# Refining a minibinder against the ATP synthase epsilon chain

A binder that lies across a β-sheet has to cover exposed greasy side chains while accommodating the polar groups around them. This site, on the epsilon chain of ATP synthase from Actinomycetota, mixes leucines and phenylalanines with threonines and charged residues. The binder is a helical protein of 63 residues.

Target sequence: MSTIKVSLLATDRAVWQGQARIVVLRTLDGELGILAGHVPMLSSLAIGPVFITTESGEKVAAAVHGGFVTVDHNEVTIFAQRCELKDEIDIAKATAALSTQDNPEKLKRNQVRLAVANS

Starting binder: MTVDEVSELLRDRLTPEEFEDFRKLVKIAKKEKLSESAVRGLFKFYGIDDEEIFQLMMKALKQ

Here is the predicted structure of the unmutated complex.
């Protein structure tokens, strides 16, 4: 029954806010699922997907390109350096970037974009 | 003090890139009316443990 209040923020905008049953994300230490009752934490985020299952059961997916997450008193705040919702991802552009990238970090970002777009 | 004025107190404690990101994030924190715990997490992430400056920021965010 309990939910968490989720704010997914980037430096340029609030990307998504709402009540959720669970948030799954990638910290530098690995994948983490956050549910109501989670202990307070602060962690750095890897380049990776964020998956939110909303209060109604709807799925929200985003590509997050670094940042951090705070958890306290059933409030989850994700501070992303850059973030794209699933429906904001240009699949053709990301696919093309995979075949022309020689920068490992840019390759990772576009791999994550495609993973989110296909989720 | 405004959010920008409080942020300036931290410029010398952050790299230029960190400061730019911090400044943008506190403006979003004001717009979205983030909780004290979220703002404290933001300060902690940037290694800012100055309670006086934190309280100045909380006051500025509520204006």
């Amino acid at each position: 029954m309990s939910t968490i209040k989720v704010s997914l923020l980037a430096t340029d905008r609030a990307v998504w806010q709402g009540q959720a049953r669970i948030v799954v994300l990638r910290t530098l230490d690995g994948e983490l699922g956050i549910l109501a009752g989670h202990v307070p934490m602060l962690s750095s985020l890897a380049i990776g997907p964020v998956f939110i299952t909303t209060e109604s059961g709807e799925k929200v997916a985003a590509a997050v390109h670094g940042g951090f997450v705070t958890v306290d008193h059933n409030e989850v705040t994700i501070f992303a350096q850059r973030c794209e919702l699933k429906d904001e991802i240009d699949i053709a552009k990301a696919t093309a970037a995979l075949s022309t990238q020689d920068n490992p970090e840019k390759l990772k970002r576009n791999q994550v974009r495609l993973a989110v777009a296909n989720s | 003090m405004t959010v920008d004025e409080v942020s300036e107190l931290l410029r010398d404690r952050l790299t230029p890139e960190e400061f730019e990101d911090f400044r943008k994030l506190v403006k979003i924190a004001k717009k979205e009316k983030l909780s004290e715990s979220a703002v404290r997490g933001l300060f902690k992430f940037y290694g800012i443990d100055d309670e006086e400056i934190f309280q100045l920021m909380m006051k500025a965010l509520k204006q």

All structures and binding outcomes here come from computation, not measurement.

At the start, the binder's second helix lies against target Leu9, Thr11, Arg13 and Ala14, and its third against target Leu42 and Asp72. Both reach target Phe68 and Phe79. Each candidate is compared with the parent, the best design so far. Changes always refer to binder residues.

## L25H + L34I

Binder Leu25, in helix 2, packs against target Thr11, Phe68 and Phe79, while Leu34, in the following loop, touches target Leu9 and Phe79. Replacing them with histidine and isoleucine is predicted to be helpful, and this candidate becomes the parent.

His25 keeps the phenylalanine contacts, and Ile34 keeps only target Leu9. A polar ring may suit the edge of an aromatic patch, but the shorter list of contacts does not explain the gain, and neither change is tested alone.

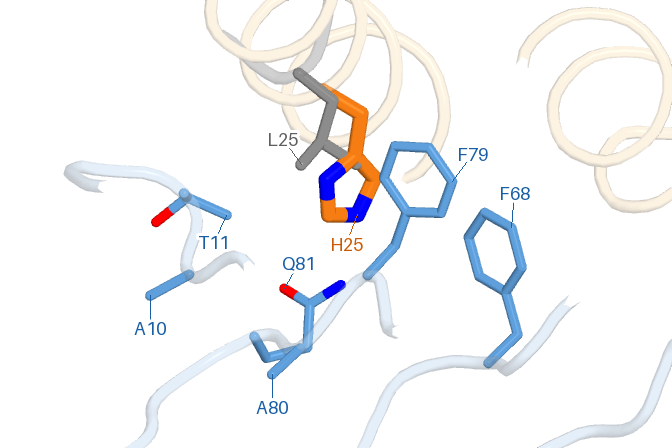
L25H beside target Thr11, Phe68 and Phe79, with the old side chain in gray, the new one in orange and target residues in blue. Only one of the repeated predictions is pictured each time, with dashes for its possible hydrogen bonds; only those that persist from model to model count as bonds in the text.

## S37K

Binder Ser37, in helix 3, rests against target Asp72. A lysine here is predicted to be harmless, with no real gain, so the parent stays.

Lys37 touches target Asp72 and His73 without forming a salt bridge. Opposite charges often gain little from proximity when water can reach them.

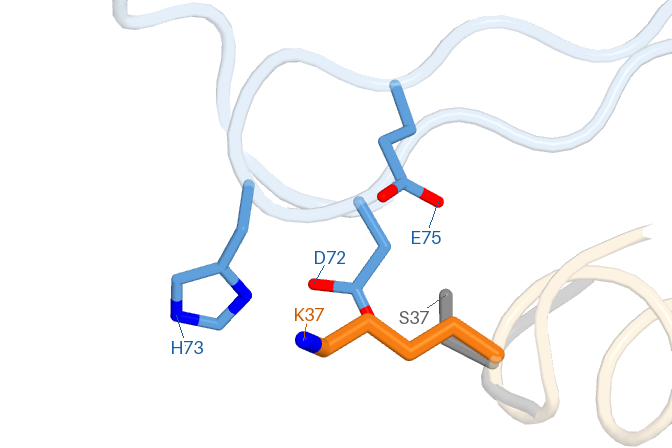
S37K with target Asp72, His73 and Glu75.

## S35Y + G41W

The binder's loop residue Ser35 hydrogen-bonds to target Glu75, and Gly41 in helix 3 grazes target Leu42, Phe68 and Thr70. Putting aromatic rings at both positions is predicted to be very harmful, and the pair is dropped.

The candidate has no reliable binding pose. Tryptophan may not fit where glycine lets the helix approach the sheet, and tyrosine may disrupt the serine's hydrogen bond.

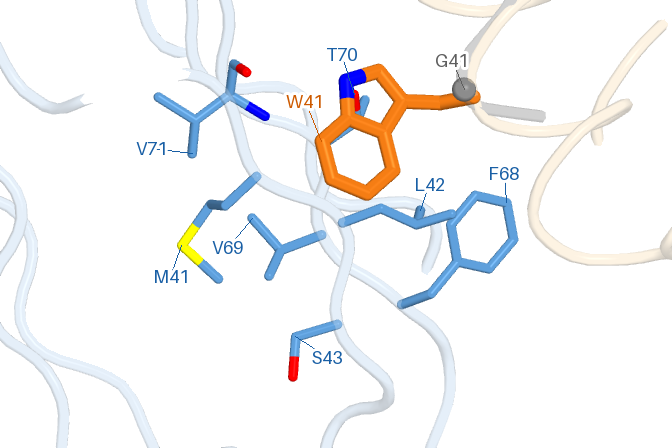
G41W laid onto the parent's pose, near target Leu42, Phe68 and Thr70.

## D21P + F45E

Binder Asp21, in helix 2, only brushes target Gln81, whereas Phe45 in helix 3 packs against target Leu42 and Phe68. Together, proline and glutamate are predicted to be neutral, and the parent is retained.

Pro21 rests on target Gln81. Glu45 leaves target Leu42 but still touches Phe68 and hydrogen-bonds to Ser44. Binder His25 also bonds to the backbone of target Ala80, and binder Ala38 and Leu42 meet target Phe79. These additions may offset the lost ring.

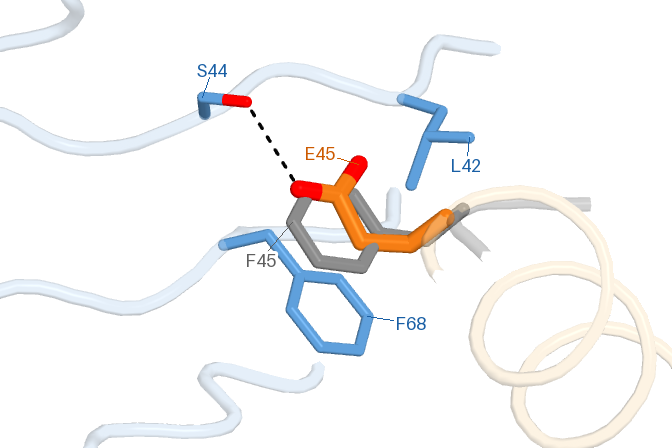
F45E with target Leu42, Ser44 and Phe68.

## I28E + E32H

In helix 2, binder Ile28 nestles among target Leu9, Thr11, Asp12 and Arg13, and Glu32 touches target Ala14. This pair of changes is predicted to be strongly harmful and is discarded.

Glu28 retains only target Arg13, while His32 reaches target Ala14 and Gln17. A likely cost is trading hydrophobic packing for a carboxylate near target Asp12, although the histidine may contribute.

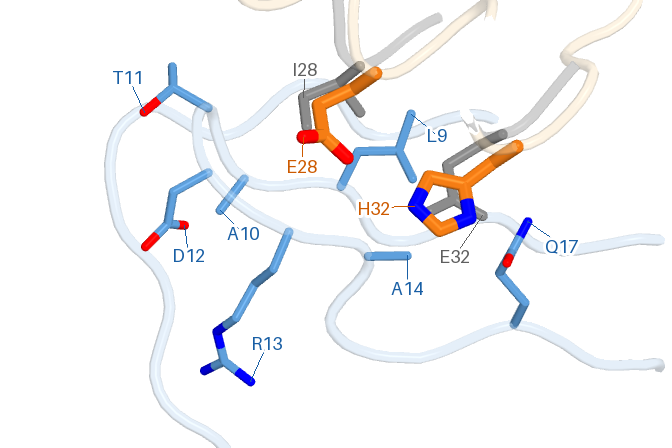
I28E + E32H near target Leu9, Asp12, Arg13, Ala14 and Gln17.

## I28L + S37P

Leucine now replaces binder Ile28 in that same niche, and proline replaces Ser37 beside target Asp72. The combination is predicted to be harmful, leaving the parent in place.

Leu28 touches target Thr11 and Arg13 but loses Leu9 and Asp12. Pro37 still meets target Asp72. Leucine's different branching may fit poorly, or proline may disturb helix 3.

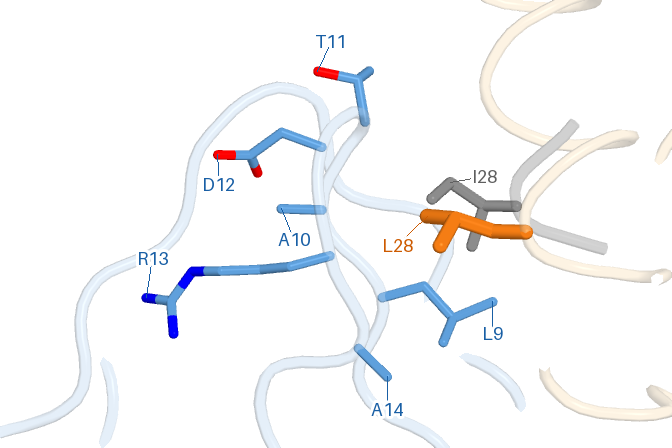
I28L among target Leu9, Thr11, Asp12 and Arg13.

## I28V + L61I

Binder Ile28, spanning target Leu9 to Arg13, is shortened to valine. Leu61 in helix 4, which has no lasting target contact, becomes isoleucine. The result is predicted to be helpful, and both changes carry forward.

Val28 touches the same target residues as leucine did, so those contacts alone cannot explain the difference. However, binder Lys31 and Glu32 now hydrogen-bond to the backbones of target Asp12 and Ala14, respectively, while binder Ser37 loses its packing on target Asp72. A smaller side chain may let helix 2 settle closer. Ile61 stays away from the target, though an indirect effect is possible.

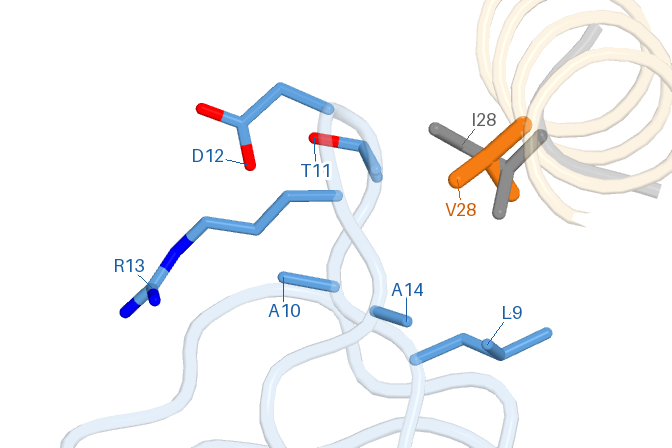
I28V with target Leu9, Thr11, Asp12 and Arg13.

## K31Q

Binder Lys31, in helix 2, donates that new hydrogen bond to the backbone of target Asp12. Glutamine is predicted to be harmless but no improvement, so lysine stays.

Gln31 only skims target Asp12 and Arg13, and binder His25 loses target Phe68. The lysine's bond is apparently dispensable, perhaps because water is an equally good partner.

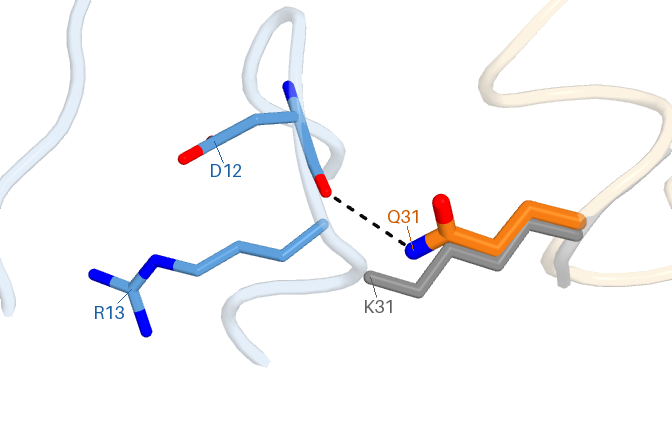
K31Q beside target Asp12 and Arg13.

## A38L

Binder Ala38, in helix 3, sets its methyl group against target Thr77. Enlarging it to leucine is predicted to be severely harmful, and the parent stands.

No dependable pose emerges. This lone change suggests that alanine already fills the space, so extra bulk would lift the helix off the sheet.

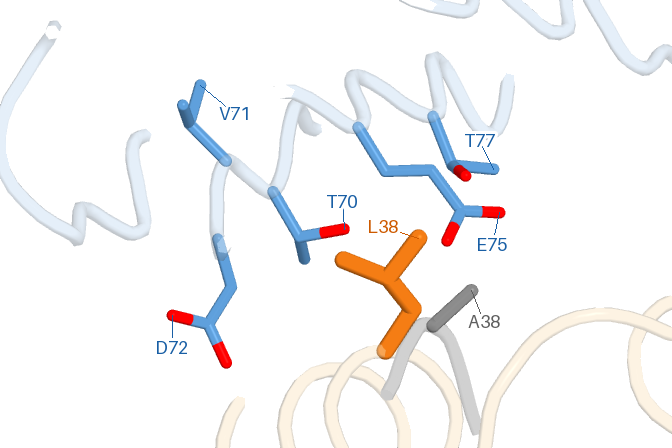
A38L near target Thr70, Asp72 and Thr77.

## S37D + G41V

In the current parent, binder Ser37 hydrogen-bonds to target Asp72, and Gly41 lies lightly against target Leu42, Phe68 and Thr70. Aspartate and valine together are predicted to be very harmful and are not kept.

Again the pose is uncertain. Asp37 could repel target Asp72, and Val41 could crowd the sheet. Both candidates that enlarge Gly41 fare badly, which suggests a tight space, though each carries another change.

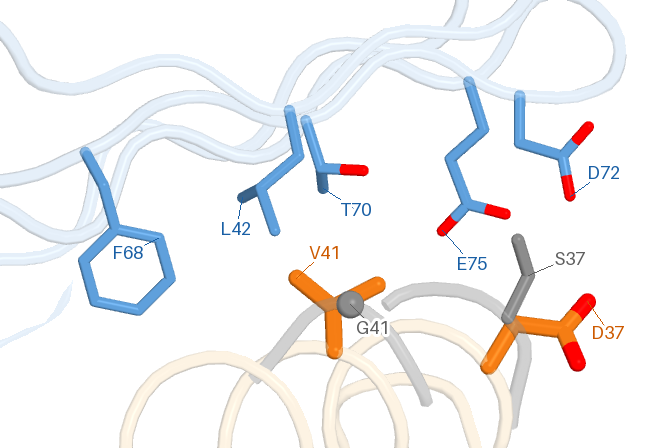
S37D + G41V with target Leu42, Phe68, Thr70 and Asp72.

## K24Y + L42M

Binder Lys24, in helix 2, leans on target Thr11, and binder Leu42, in helix 3, covers target Phe68 and Phe79. Tyrosine and methionine in their places are predicted to be harmful, so the parent remains.

Both keep the same partners, leaving the loss unexplained by contacts. A bulky ring beside the target's loop or a more flexible side chain over the phenylalanines might be responsible.

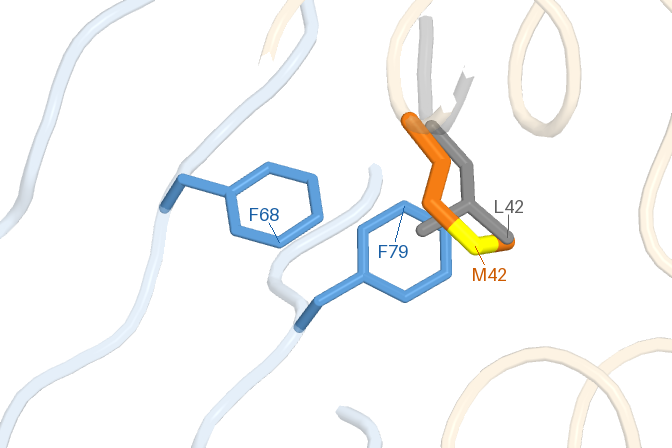
L42M against target Phe68 and Phe79.

## K24G

Here binder Lys24 loses the whole side chain that rests on target Thr11. This change is predicted to be helpful and gives the new parent.

Gly24 hardly meets target Thr11, but binder Asp21 and His25 now pack against it. Meanwhile, His25 leaves target Phe68, Val28 leaves Thr11, and Lys31 loses its backbone bond. Glycine usually destabilizes a helix, yet here the freed space may let helix 2 seat better, consistent with the poorer showing of the tyrosine candidate.

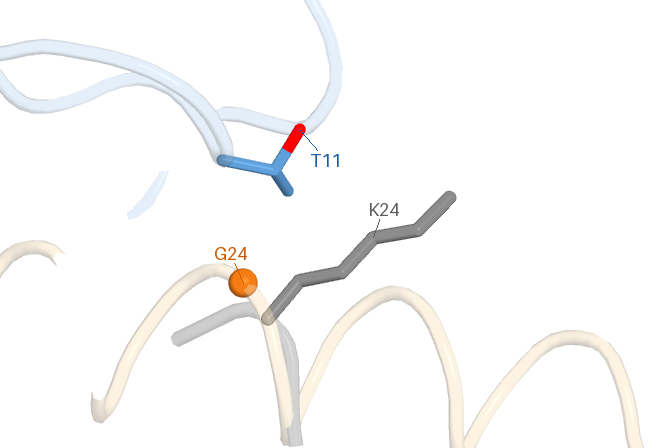
K24G beside target Thr11.

## E17A

Binder Glu17, early in helix 2, makes only glancing contact with target Gln81. Alanine is predicted to be inconsequential, and the parent is unchanged.

Ala17 has no persistent target contact, suggesting that this position lies outside the working interface.

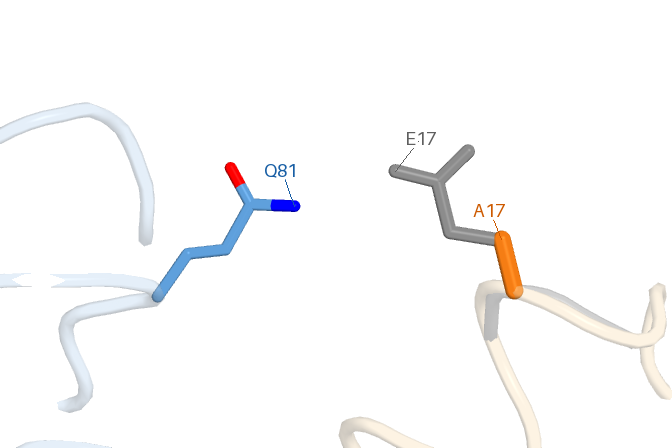
E17A near target Gln81.

## D21H + H25Q

Binder Asp21 now packs against target Thr11 and hydrogen-bonds to Gln81, while His25 touches target Thr11 and Phe79. Changing both is predicted to be strongly harmful, and the candidate is set aside.

His21 reaches target Phe68, Phe79 and Gln81 and bonds to the backbone of Ala80. Gln25 keeps target Phe79 and bonds to the backbone of Ala10. Neither packs on target Thr11, so the new contacts may come at the price of a poorer fit around that loop.

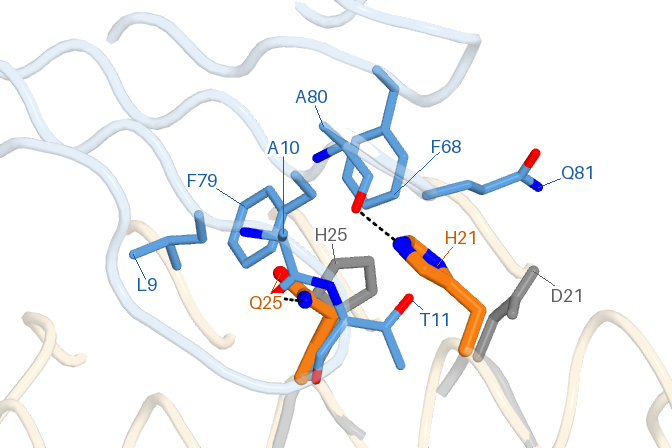
D21H + H25Q with target Ala10, Thr11, Phe79, Ala80 and Gln81.

## D21N + V28W

Asparagine replaces binder Asp21, the partner of target Thr11 and Gln81, and tryptophan replaces Val28, which sits against target Leu9, Asp12 and Arg13. The predicted effect is very harmful, and neither change is adopted.

Asn21 keeps target Thr11 but loses the bond to Gln81. Trp28 keeps valine's partners, adds target Ala14 and bonds to the backbone of Thr11. More contact need not mean a better fit: the large ring may displace helix 2, and the lost bond may also matter.

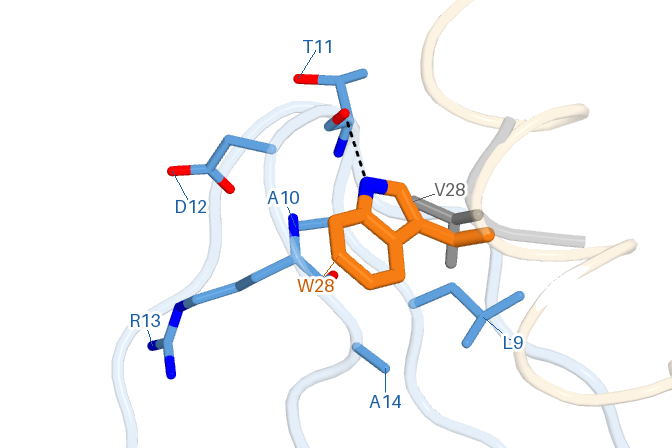
V28W among target Leu9, Thr11, Asp12, Arg13 and Ala14.

## L42I

Binder Leu42 packs against target Phe68 and Phe79. Its isomer isoleucine is predicted to be harmless, without an advantage, so leucine stays.

Ile42 keeps both partners, and binder His25 regains target Phe68. Either branched hydrocarbon seems adequate here.

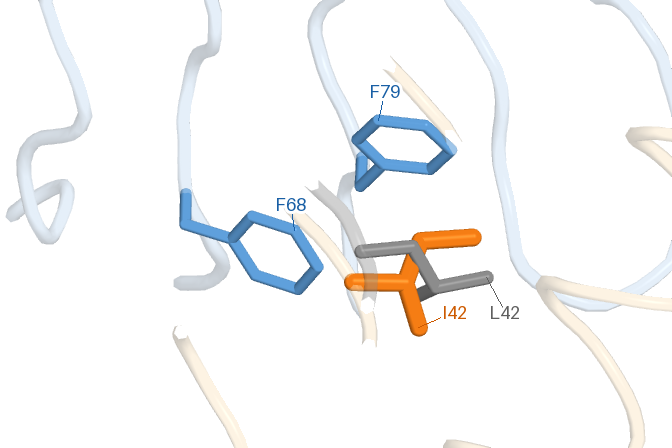
L42I against target Phe68 and Phe79.

## The resulting design

The best design carries K24G + L25H + I28V + L34I + L61I. It is predicted to bind far better than the starting binder, with a confidently modelled interface.

Final binder: MTVDEVSELLRDRLTPEEFEDFRGHVKVAKKEKISESAVRGLFKFYGIDDEEIFQLMMKAIKQ

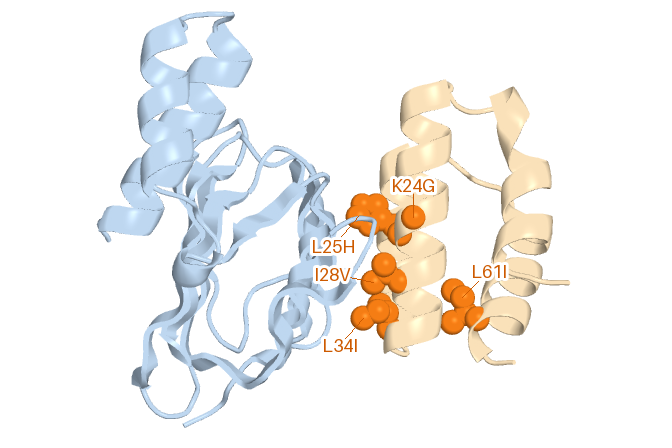
The final complex, with the target in pale blue, the binder in pale orange and side chains that differ from the start as orange spheres.

## What this target wants

The predictions favor hydrophobic cover over target Leu42, Phe68 and Phe79, supplied by leucine or isoleucine at binder position 42 alongside Phe45 and Tyr46. Position 45 also tolerates glutamate, at least together with D21P. Helix 3 appears to need small residues facing the sheet: alanine at 38 and probably glycine at 41.

Along helix 2, the favored arrangement is glycine at 24, histidine at 25 against target Thr11 and Phe79, and a compact valine at 28, with Ile34 joining it on target Leu9. Only the glycine's benefit is isolated. At the rim, binder Asp21, Ser35 and Ser37 hydrogen-bond to target Gln81, Glu75 and Asp72, respectively, while positions 17 and 31 seem permissive.

Above all, the predictions argue against bulk at 38. Paired changes also warn against large residues at 24, 28 and 41, and acidic ones at 28 and 37. At this site, close fit appears to matter more than added contact.